Researcher: The target is an acetoacetate decarboxylase family protein from Phytoactinopolyspora.

Target sequence: MRHETEYPAPHFVSPTARGYVYAGYSIDAPAHAPFVRRSPRRMQAVDTLGELQDQLRDLPEVASTTLFQAVLMPPIPGSPRHDLLMLVQTADVAHTRAVSEQIQGTGPPPSMLLHAVNTHRIGDTEADMSGTFLFNHFSGPDAGTATSTWKAVTGWYTSKTGVDNSTLLEVEGESPFAIVNYVRLPGGAPGFLANQLGRPSFHRFVRPRLKDNDVRPMPLFYRAIKHTTGGPGRTQR

Starting binder: FNGTPEEQKRTLAEIAARIESLARRVISDDDDDGNAPSYSAQVAEIMAALAEFDPDNPDAYQVWILLFREFFEN

A model of the two together, with the target as the first chain:
């Protein structure tokens, strides 16, 4: 069946054993443009969250923290408005609740707090923390359908956009999103969008598969502004 | 964007028409390797043109919404 393998899925590497805590902050998201402007309120939140990252880094339960600042927020209905996003990887999945309690108790309250696990992974998204990251949020009827749909289209992305990594997070519990997928892009957000939207195959292959399964993507684009790993005294990985 | 409010609205209407025309051409094309570089360049030009407007301009924001709707909802 020749057309069913036109964009075959890439090689998936083993998922991480990490737990994931996703903390979204809606400080000063743009009202009338997708571009994110400088904001004194956001700069203050960045400083406060940076101090929280240092505190979290010292916990044995925390493997890493990254604070992401949005650079482009496409105006798609249902899209989250997190102009700051902190992603915390815990040493294992059992630690996510303790870490999320620290986040809620110590810094500004997040607008959204998700617990997730990594179920599929291509390459290493965090091999380079410079550049642009895509966080694509998917609503769907359930995590299984959303994951299967993502698997069906991910070969198009690796074939057509130059993306060579992706980390799929299945969200636990009640959430407007079934999965969150994050990716380090080979270039900037506007170029990635233009290259995707300008390809007839995006509209013939990717969009129908999303639509047929009621899986809706809500992409946000970020830069990492502070990344921490392991606490003091944990020098070998 | 430099221009009177009337000139801005006219320019935004022209961009909106270009978005609708481009979306129809991309969606109906069956040759990914032929025109895709030209289509991608045109999307990038549209985004650059919209970015020249005041970020608080609600008319420009409606054209941003149109861009994503035309490419995502068809």
């Amino acid at each position: 069946m020749r057309h069913e393998t036109e964009y075959p899925a890439p090689h998936f590497v083993s998922p991480t054993a990490r737990g994931y805590v996703y903390a979204g902050y809606s400080i000063d998201a743009p009202a009338h443009a997708p571009f994110v402007r400088r904001s004194p309120r956001r700069m203050q939140a960045v400083d406060t969250l940076g101090e929280l990252q240092d505190q979290l880094r010292d916990l044995p339960e925390v493997a890493s923290t990254t604070l992401f600042q949005a650079v482009l927020m496409p105006p798609i209905p249902g899209s989250p408005r997190h102009d700051l996003l902190m992603l915390v990887q815990t040493a294992d999945v059992a630690h996510t609740r303790a870490v999320s309690e620290q986040i809620q108790g110590t810094g500004p309250p997040p607008s959204m707090l998700l617990h997730a696990v990594n179920t599929h992974r291509i390459g290493d998204t965090e091999a380079d923390m410079s550049g642009t990251f895509l966080f694509n949020h998917f609503s769907g009827p359930d995590a299984g359908t959303a994951t299967s749909t993502w698997k069906a289209v991910t070969g198009w992305y690796t074939s057509k956009t130059g993306v060579d990594n992706s980390t799929l997070l299945e969200v636990e519990g009640e959430s407007p999103f079934a999965i969150v997928n994050y990716v380090r892009l080979p270039g900037g957000a506007p170029g990635f969008l233009a290259n995707q939207l300008g390809r007839p195959s995006f509209h013939r292959f990717v969009r129908p598969r999303l639509k047929d399964n009621d899986v809706r993507p809500m992409p946000l684009f970020y830069r990492a502004i502070k990344h921490t790993t392991g606490g003091p005294g944990r020098t070998q990985r | 964007f430099n221009g009177t409010p009337e000139e801005q609205k006219r320019t935004l209407a022209e961009i909106a028409a270009r978005i609708e025309s481009l979306a129809r051409r991309v969606i109906s094309d069956d040759d990914d390797d032929g025109n895709a570089p030209s289509y991608s360049a045109q999307v990038a030009e549209i985004m650059a043109a919209l970015a020249e407007f005041d970020p608080d301009n609600p008319d420009a924001y409606q054209v941003w919404i149109l861009l994503f709707r035309e490419f995502f909802e068809n």

Modeller: Every structure and binding outcome here is computed, not measured.

Researcher: The first round puts phenylalanine in place of both Ala44 and Trp64 in the binder. What happens?

Modeller: Predicted binding is greatly reduced. In helix 2, Ala44 only grazes the target's Ala194, whereas phenylalanine also reaches Pro190 and Gly191. In helix 3, Phe64 keeps tryptophan's partners, the target's Pro34 and Phe35. The contacts don't explain the drop.

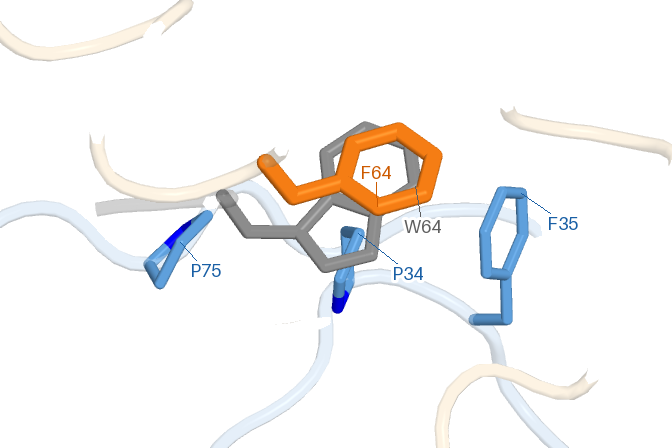
Phenylalanine in place of Trp64 near the target's Pro34 and Phe35, with the old side chain gray, the new orange and target residues blue. In every panel, a dashed line is a polar contact in that particular model; a bond that most other predictions lack is treated as absent in the text.

Researcher: What about proline in place of Ser28 and isoleucine in place of Ala44?

Modeller: The pair is predicted to be very damaging, leaving no reliable binding arrangement. Ser28 has no stable target contact, but proline could disrupt helix 1, and isoleucine may crowd the target's Ala194.

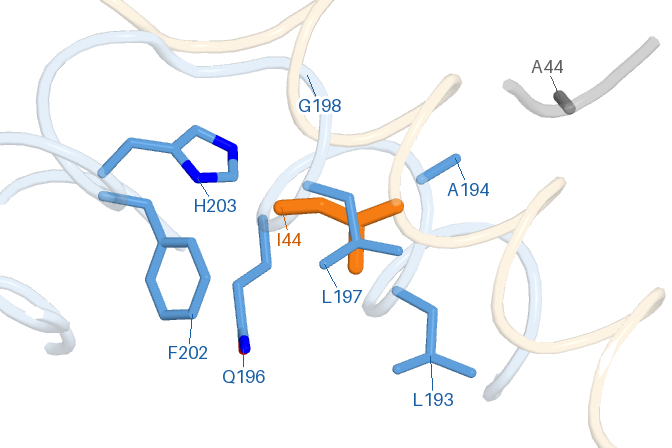
Isoleucine in place of Ala44, overlaid on the earlier pose near the target's Ala194 and Leu197.

Researcher: And isoleucine in place of Tyr61, with lysine in place of Phe71?

Modeller: Predicted binding is sharply reduced, and the binder cannot be placed with confidence. Tyr61 lies against the target's His32 and Pro75, and Phe71 against its Leu197 and His203. A charge beside that leucine may be costly, though either mutation could be responsible.

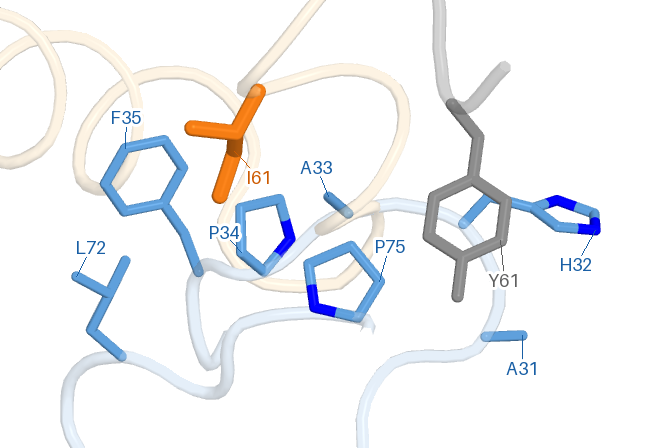
Isoleucine in place of Tyr61, overlaid on the earlier pose near the target's His32 and Pro75.

Researcher: Next, isoleucine in place of Val26 and histidine in place of Tyr61?

Modeller: These are predicted to be advantageous, and both enter the running best. Ile26, in helix 1, still covers the target's Gly198 and Pro200, perhaps more fully. His61 keeps the target's His32 but leaves Pro75. Meanwhile, the binder's loop residue Asp33 takes over from Asp32 in binding the target's Arg199 and Ser201 backbone. Neither mutation can be credited alone.

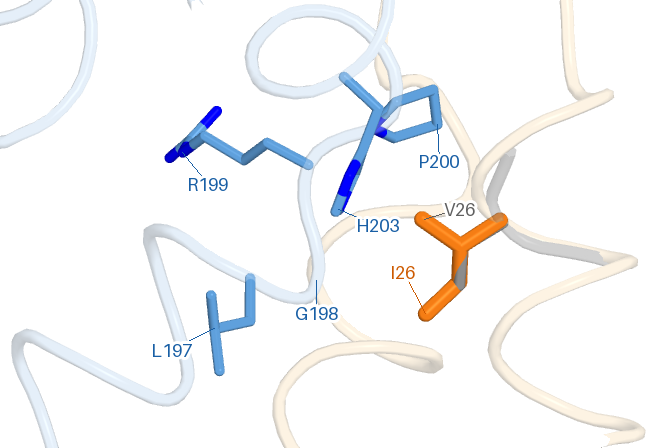
Isoleucine in place of Val26, beside the target's Gly198 and Pro200.

Researcher: How about tyrosine in place of Asp33 and isoleucine in place of Glu73?

Modeller: Predicted binding is reduced. Asp33 forms salt bridges with the target's Lys160 and Arg199 and hydrogen bonds with Ser201; uncharged tyrosine holds none of them. The binder's Asp32 picks up the bridges and Ile73 meets the target's Ile76, apparently without compensating.

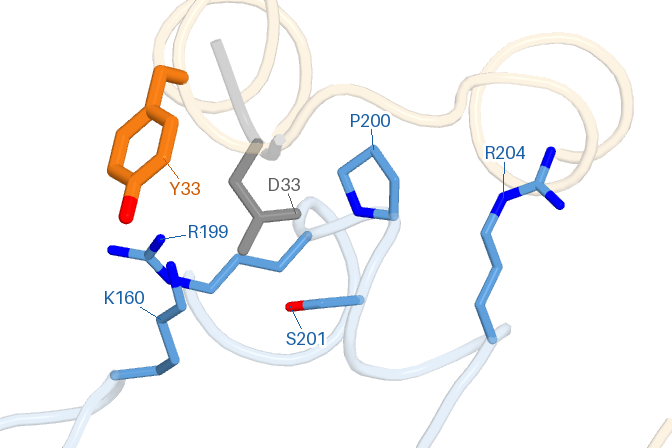
Tyrosine in place of Asp33, near the target's Lys160, Arg199 and Ser201.

Researcher: Lysine in place of Ala44, and tryptophan in place of Phe68?

Modeller: That is predicted to be damaging. Lys44 rests on the target's Ala194, while the binder's Met47 loses that contact. Trp68, in helix 3, gains the target's Pro34 but gives up Ile76 and Leu193, so the larger ring may fit this hydrophobic patch poorly.

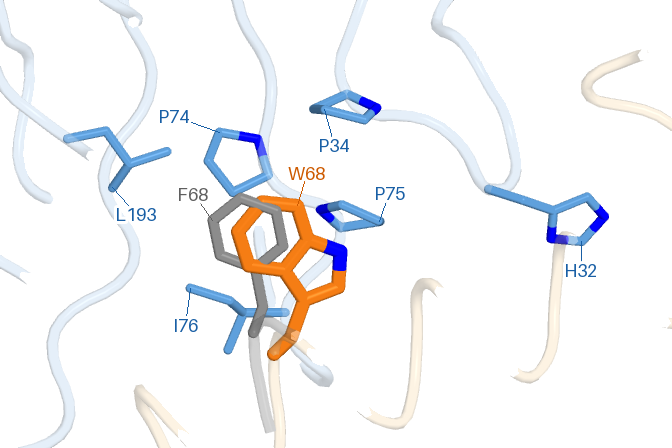
Tryptophan in place of Phe68, among the target's Pro34, Pro75, Ile76 and Leu193.

Researcher: What of isoleucine in place of Trp64 and glutamate in place of Phe72?

Modeller: Here predicted binding is reduced. Ile64 no longer reaches the target's Phe35. Phe72 nestles among the target's Ile76, Leu193, Leu197 and Pro219, whereas glutamate makes only a backbone hydrogen bond to Arg207. Lost hydrophobic burial is the likely cost.

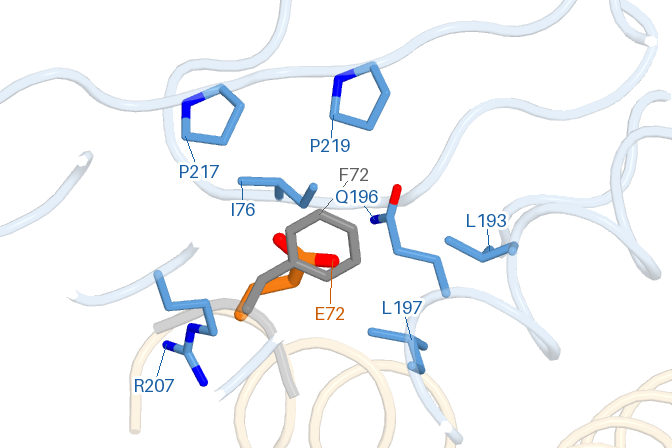
Glutamate in place of Phe72, near the target's Ile76, Leu197 and Arg207.

Researcher: Suppose we have aspartate in place of Pro55 and isoleucine in place of Glu73?

Modeller: Both are predicted to be tolerated, with no clear gain, so neither is kept. Pro55, in a loop, leans on the target's Arg37. Aspartate forms a salt bridge there, but the binder's Asp56 loses its own, perhaps an even trade. Ile73 again touches the target's Ile76, and its tolerance here points to Tyr33 as the earlier problem.

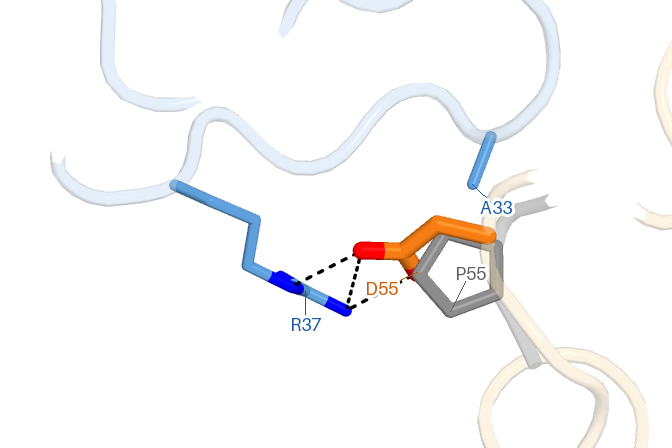
Aspartate in place of Pro55, beside the target's Ala33 and Arg37.

Researcher: Then glutamate in place of Pro58 and leucine in place of Phe71?

Modeller: Predicted binding is improved, and the running best takes both. Pro58, in helix 3, has no lasting target contact, while glutamate reaches the target's His32. Leu71 retains the target's Leu197 and His203, and the neighbouring Phe72 gains its Pro217. Either the new contact or local repacking could account for it.

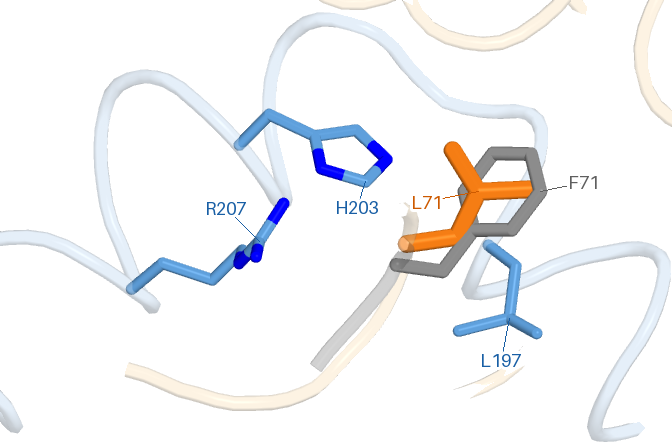
Leucine in place of Phe71, beside the target's Leu197 and His203.

Researcher: What follows from glutamine in place of Val43 and glutamate in place of Pro55?

Modeller: They are predicted to be highly damaging. Val43, in helix 2, contacts the target's Ala194 and Leu197; glutamine leaves Ala194 and hydrogen-bonds to Leu197's backbone. Glu55 forms a salt bridge with the target's Arg37, but the binder shifts and Asp33 loses its hydrogen bonds to the target's Ser201. Since aspartate is tolerated at 55, I suspect the polar glutamine.

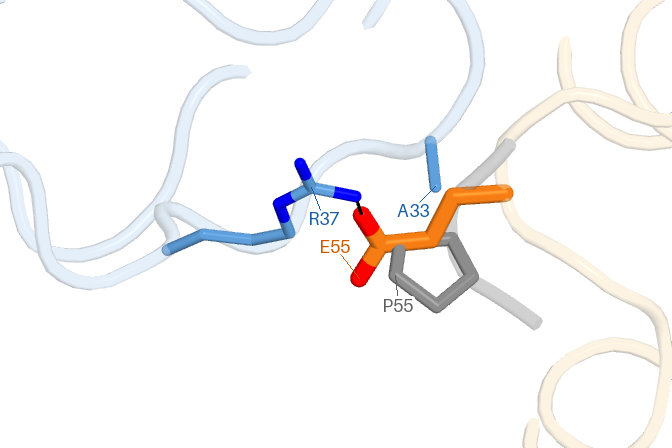
Glutamate in place of Pro55, near the target's Ala33 and Arg37.

Researcher: Asparagine in place of Asp30, with methionine in place of Tyr39?

Modeller: Predicted binding is reduced. Either loop residue at 30 merely brushes the target's Arg204. Tyr39, in helix 2, spans the target's Gly198 and Pro200, while methionine keeps only Pro200. A flat ring may cover that surface better.

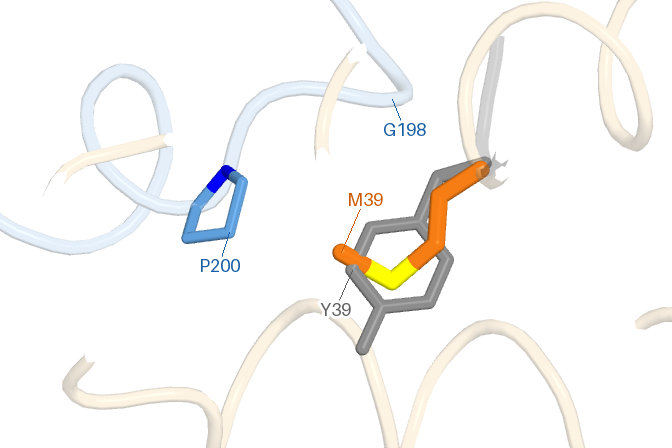
Methionine in place of Tyr39, near the target's Gly198 and Pro200.

Researcher: And proline in place of Asp30, plus tyrosine in place of Leu71?

Modeller: This combination is predicted to be damaging. Pro30 also hardly meets the target's Arg204, but its rigidity may reshape the loop, as Asp33 loses its hold on the target's Ser201 backbone. Tyr71 keeps the target's Leu197 and loses His203.

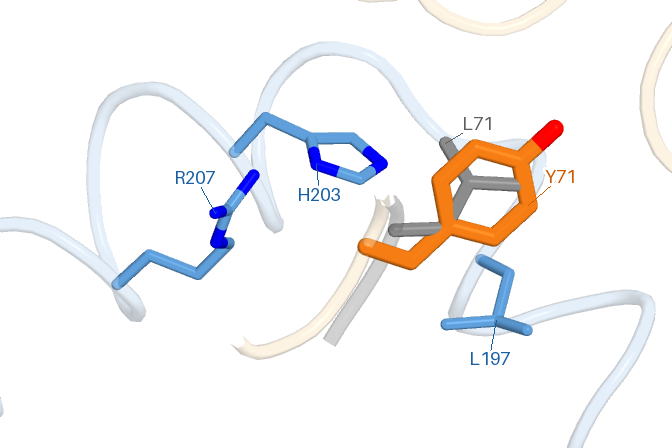
Tyrosine in place of Leu71, near the target's Leu197 and His203.

Researcher: How does phenylalanine in place of both Asp33 and Trp64 fare?

Modeller: Predicted binding is much reduced. Like tyrosine, Phe33 abandons the target's Lys160, Arg199 and Ser201. Phe64 still meets the target's Pro34 and Phe35, yet both rounds containing it fall steeply, so tryptophan's larger surface may matter too.

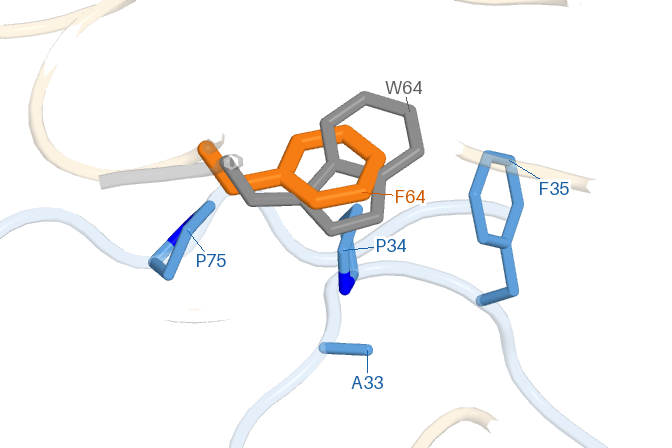
Phenylalanine in place of Trp64, beside the target's Pro34 and Phe35.

Researcher: Threonine in place of Ile26, and alanine in place of Glu58?

Modeller: These are predicted to be severely damaging. Smaller, polar threonine loses the target's Gly198, Pro200 and His203, and alanine scarcely reaches its His32. The binder's Asp33 also loses its salt bridges, suggesting that position 26 helps seat the loop.

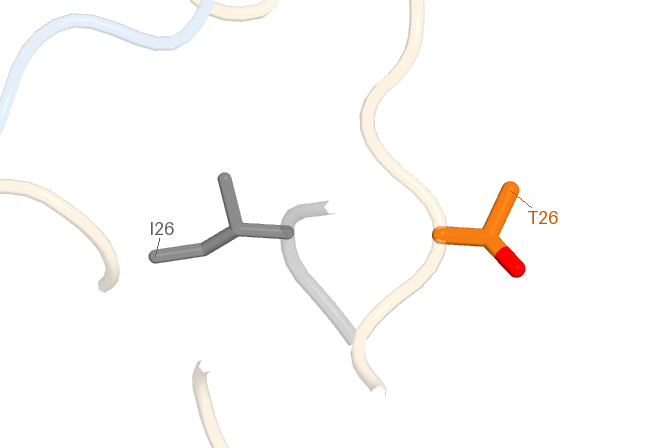
Threonine in place of Ile26, with the old binder overlaid on the new pose and no target residue close enough to draw.

Researcher: What about methionine in place of Ser40 and isoleucine in place of Leu71?

Modeller: Predicted binding is greatly reduced. Ser40, in helix 2, hydrogen-bonds to the backbone of the target's Ala194. Methionine trades that bond for bulk against Ala194, Asn195 and Gly198, possibly wedging the helices apart. Ile71 keeps leucine's partners, though its different branching could disturb helix 3, where Phe68 loses the target's Ile76.

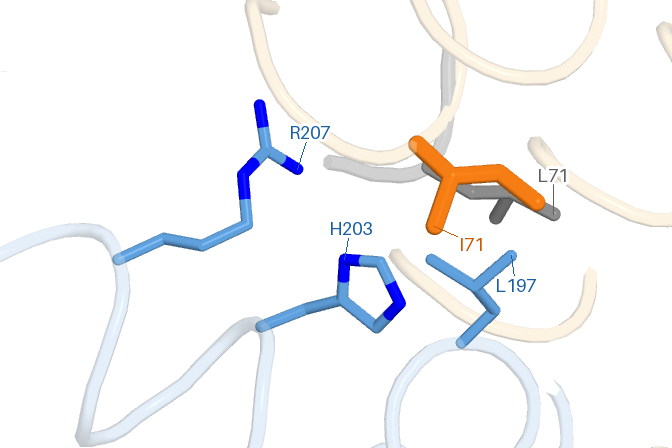
Isoleucine in place of Leu71, beside the target's Leu197 and His203.

Researcher: And serine in place of Ala36, with arginine in place of Ile65?

Modeller: Predicted binding is essentially unchanged, so the running best stands. Serine, in helix 2, touches the target's Arg199 as alanine does. Arg65, in helix 3, keeps the target's Pro75, adding a hydrogen bond to its backbone and contact with Pro77, to no evident benefit.

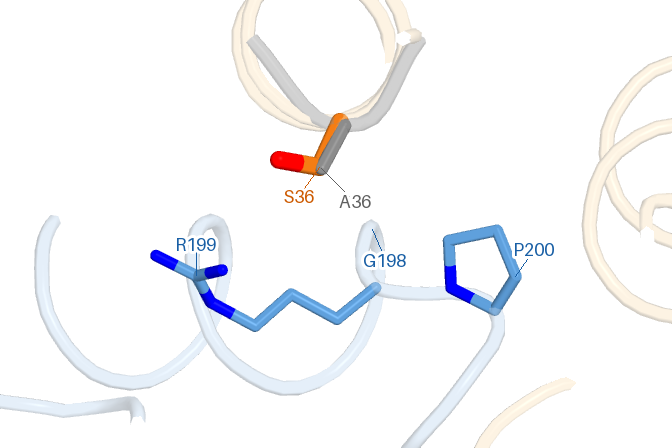
Serine in place of Ala36, beside the target's Arg199.

Researcher: Which design is best overall, and what does this target want?

Modeller: The one carrying Ile26, Glu58, His61 and Leu71, with a confidently modelled interface and predicted binding far above the start.

Final binder: FNGTPEEQKRTLAEIAARIESLARRIISDDDDDGNAPSYSAQVAEIMAALAEFDPDNEDAHQVWILLFRELFEN

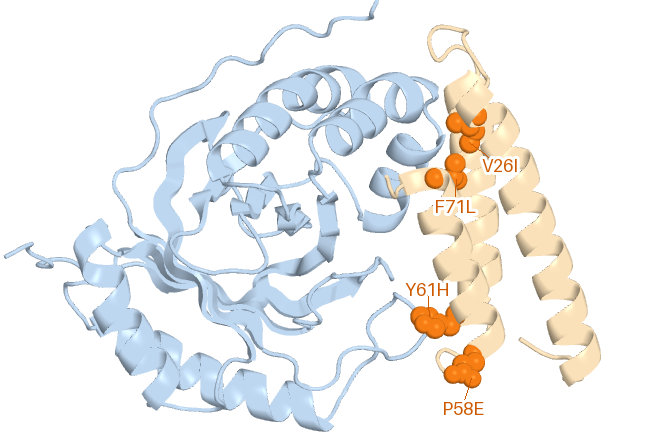
The final complex, target pale blue and binder pale orange, with side chains that differ from the start as orange spheres.

Modeller: The predictions favor hydrophobic cover for the target's stretch from Leu193 to His203, supplied by the binder's Ile26, Tyr39, Val43, Phe68, Leu71 and Phe72. They favor aspartate at binder position 33, facing the target's Lys160, Arg199 and Ser201, and small residues at 40 and 44 beside its Ala194. Around the target's His32 to Phe35, they favor the binder's Glu58, His61 and Trp64. Binder positions 36, 55, 65 and 73 appear more forgiving.

Because mutations come in pairs, individual preferences remain inferences. The things to avoid appear to be aromatics at 33, bulk at 40 or 44, polar or charged residues at 26, 43, 71 or 72, and a smaller side chain at 64.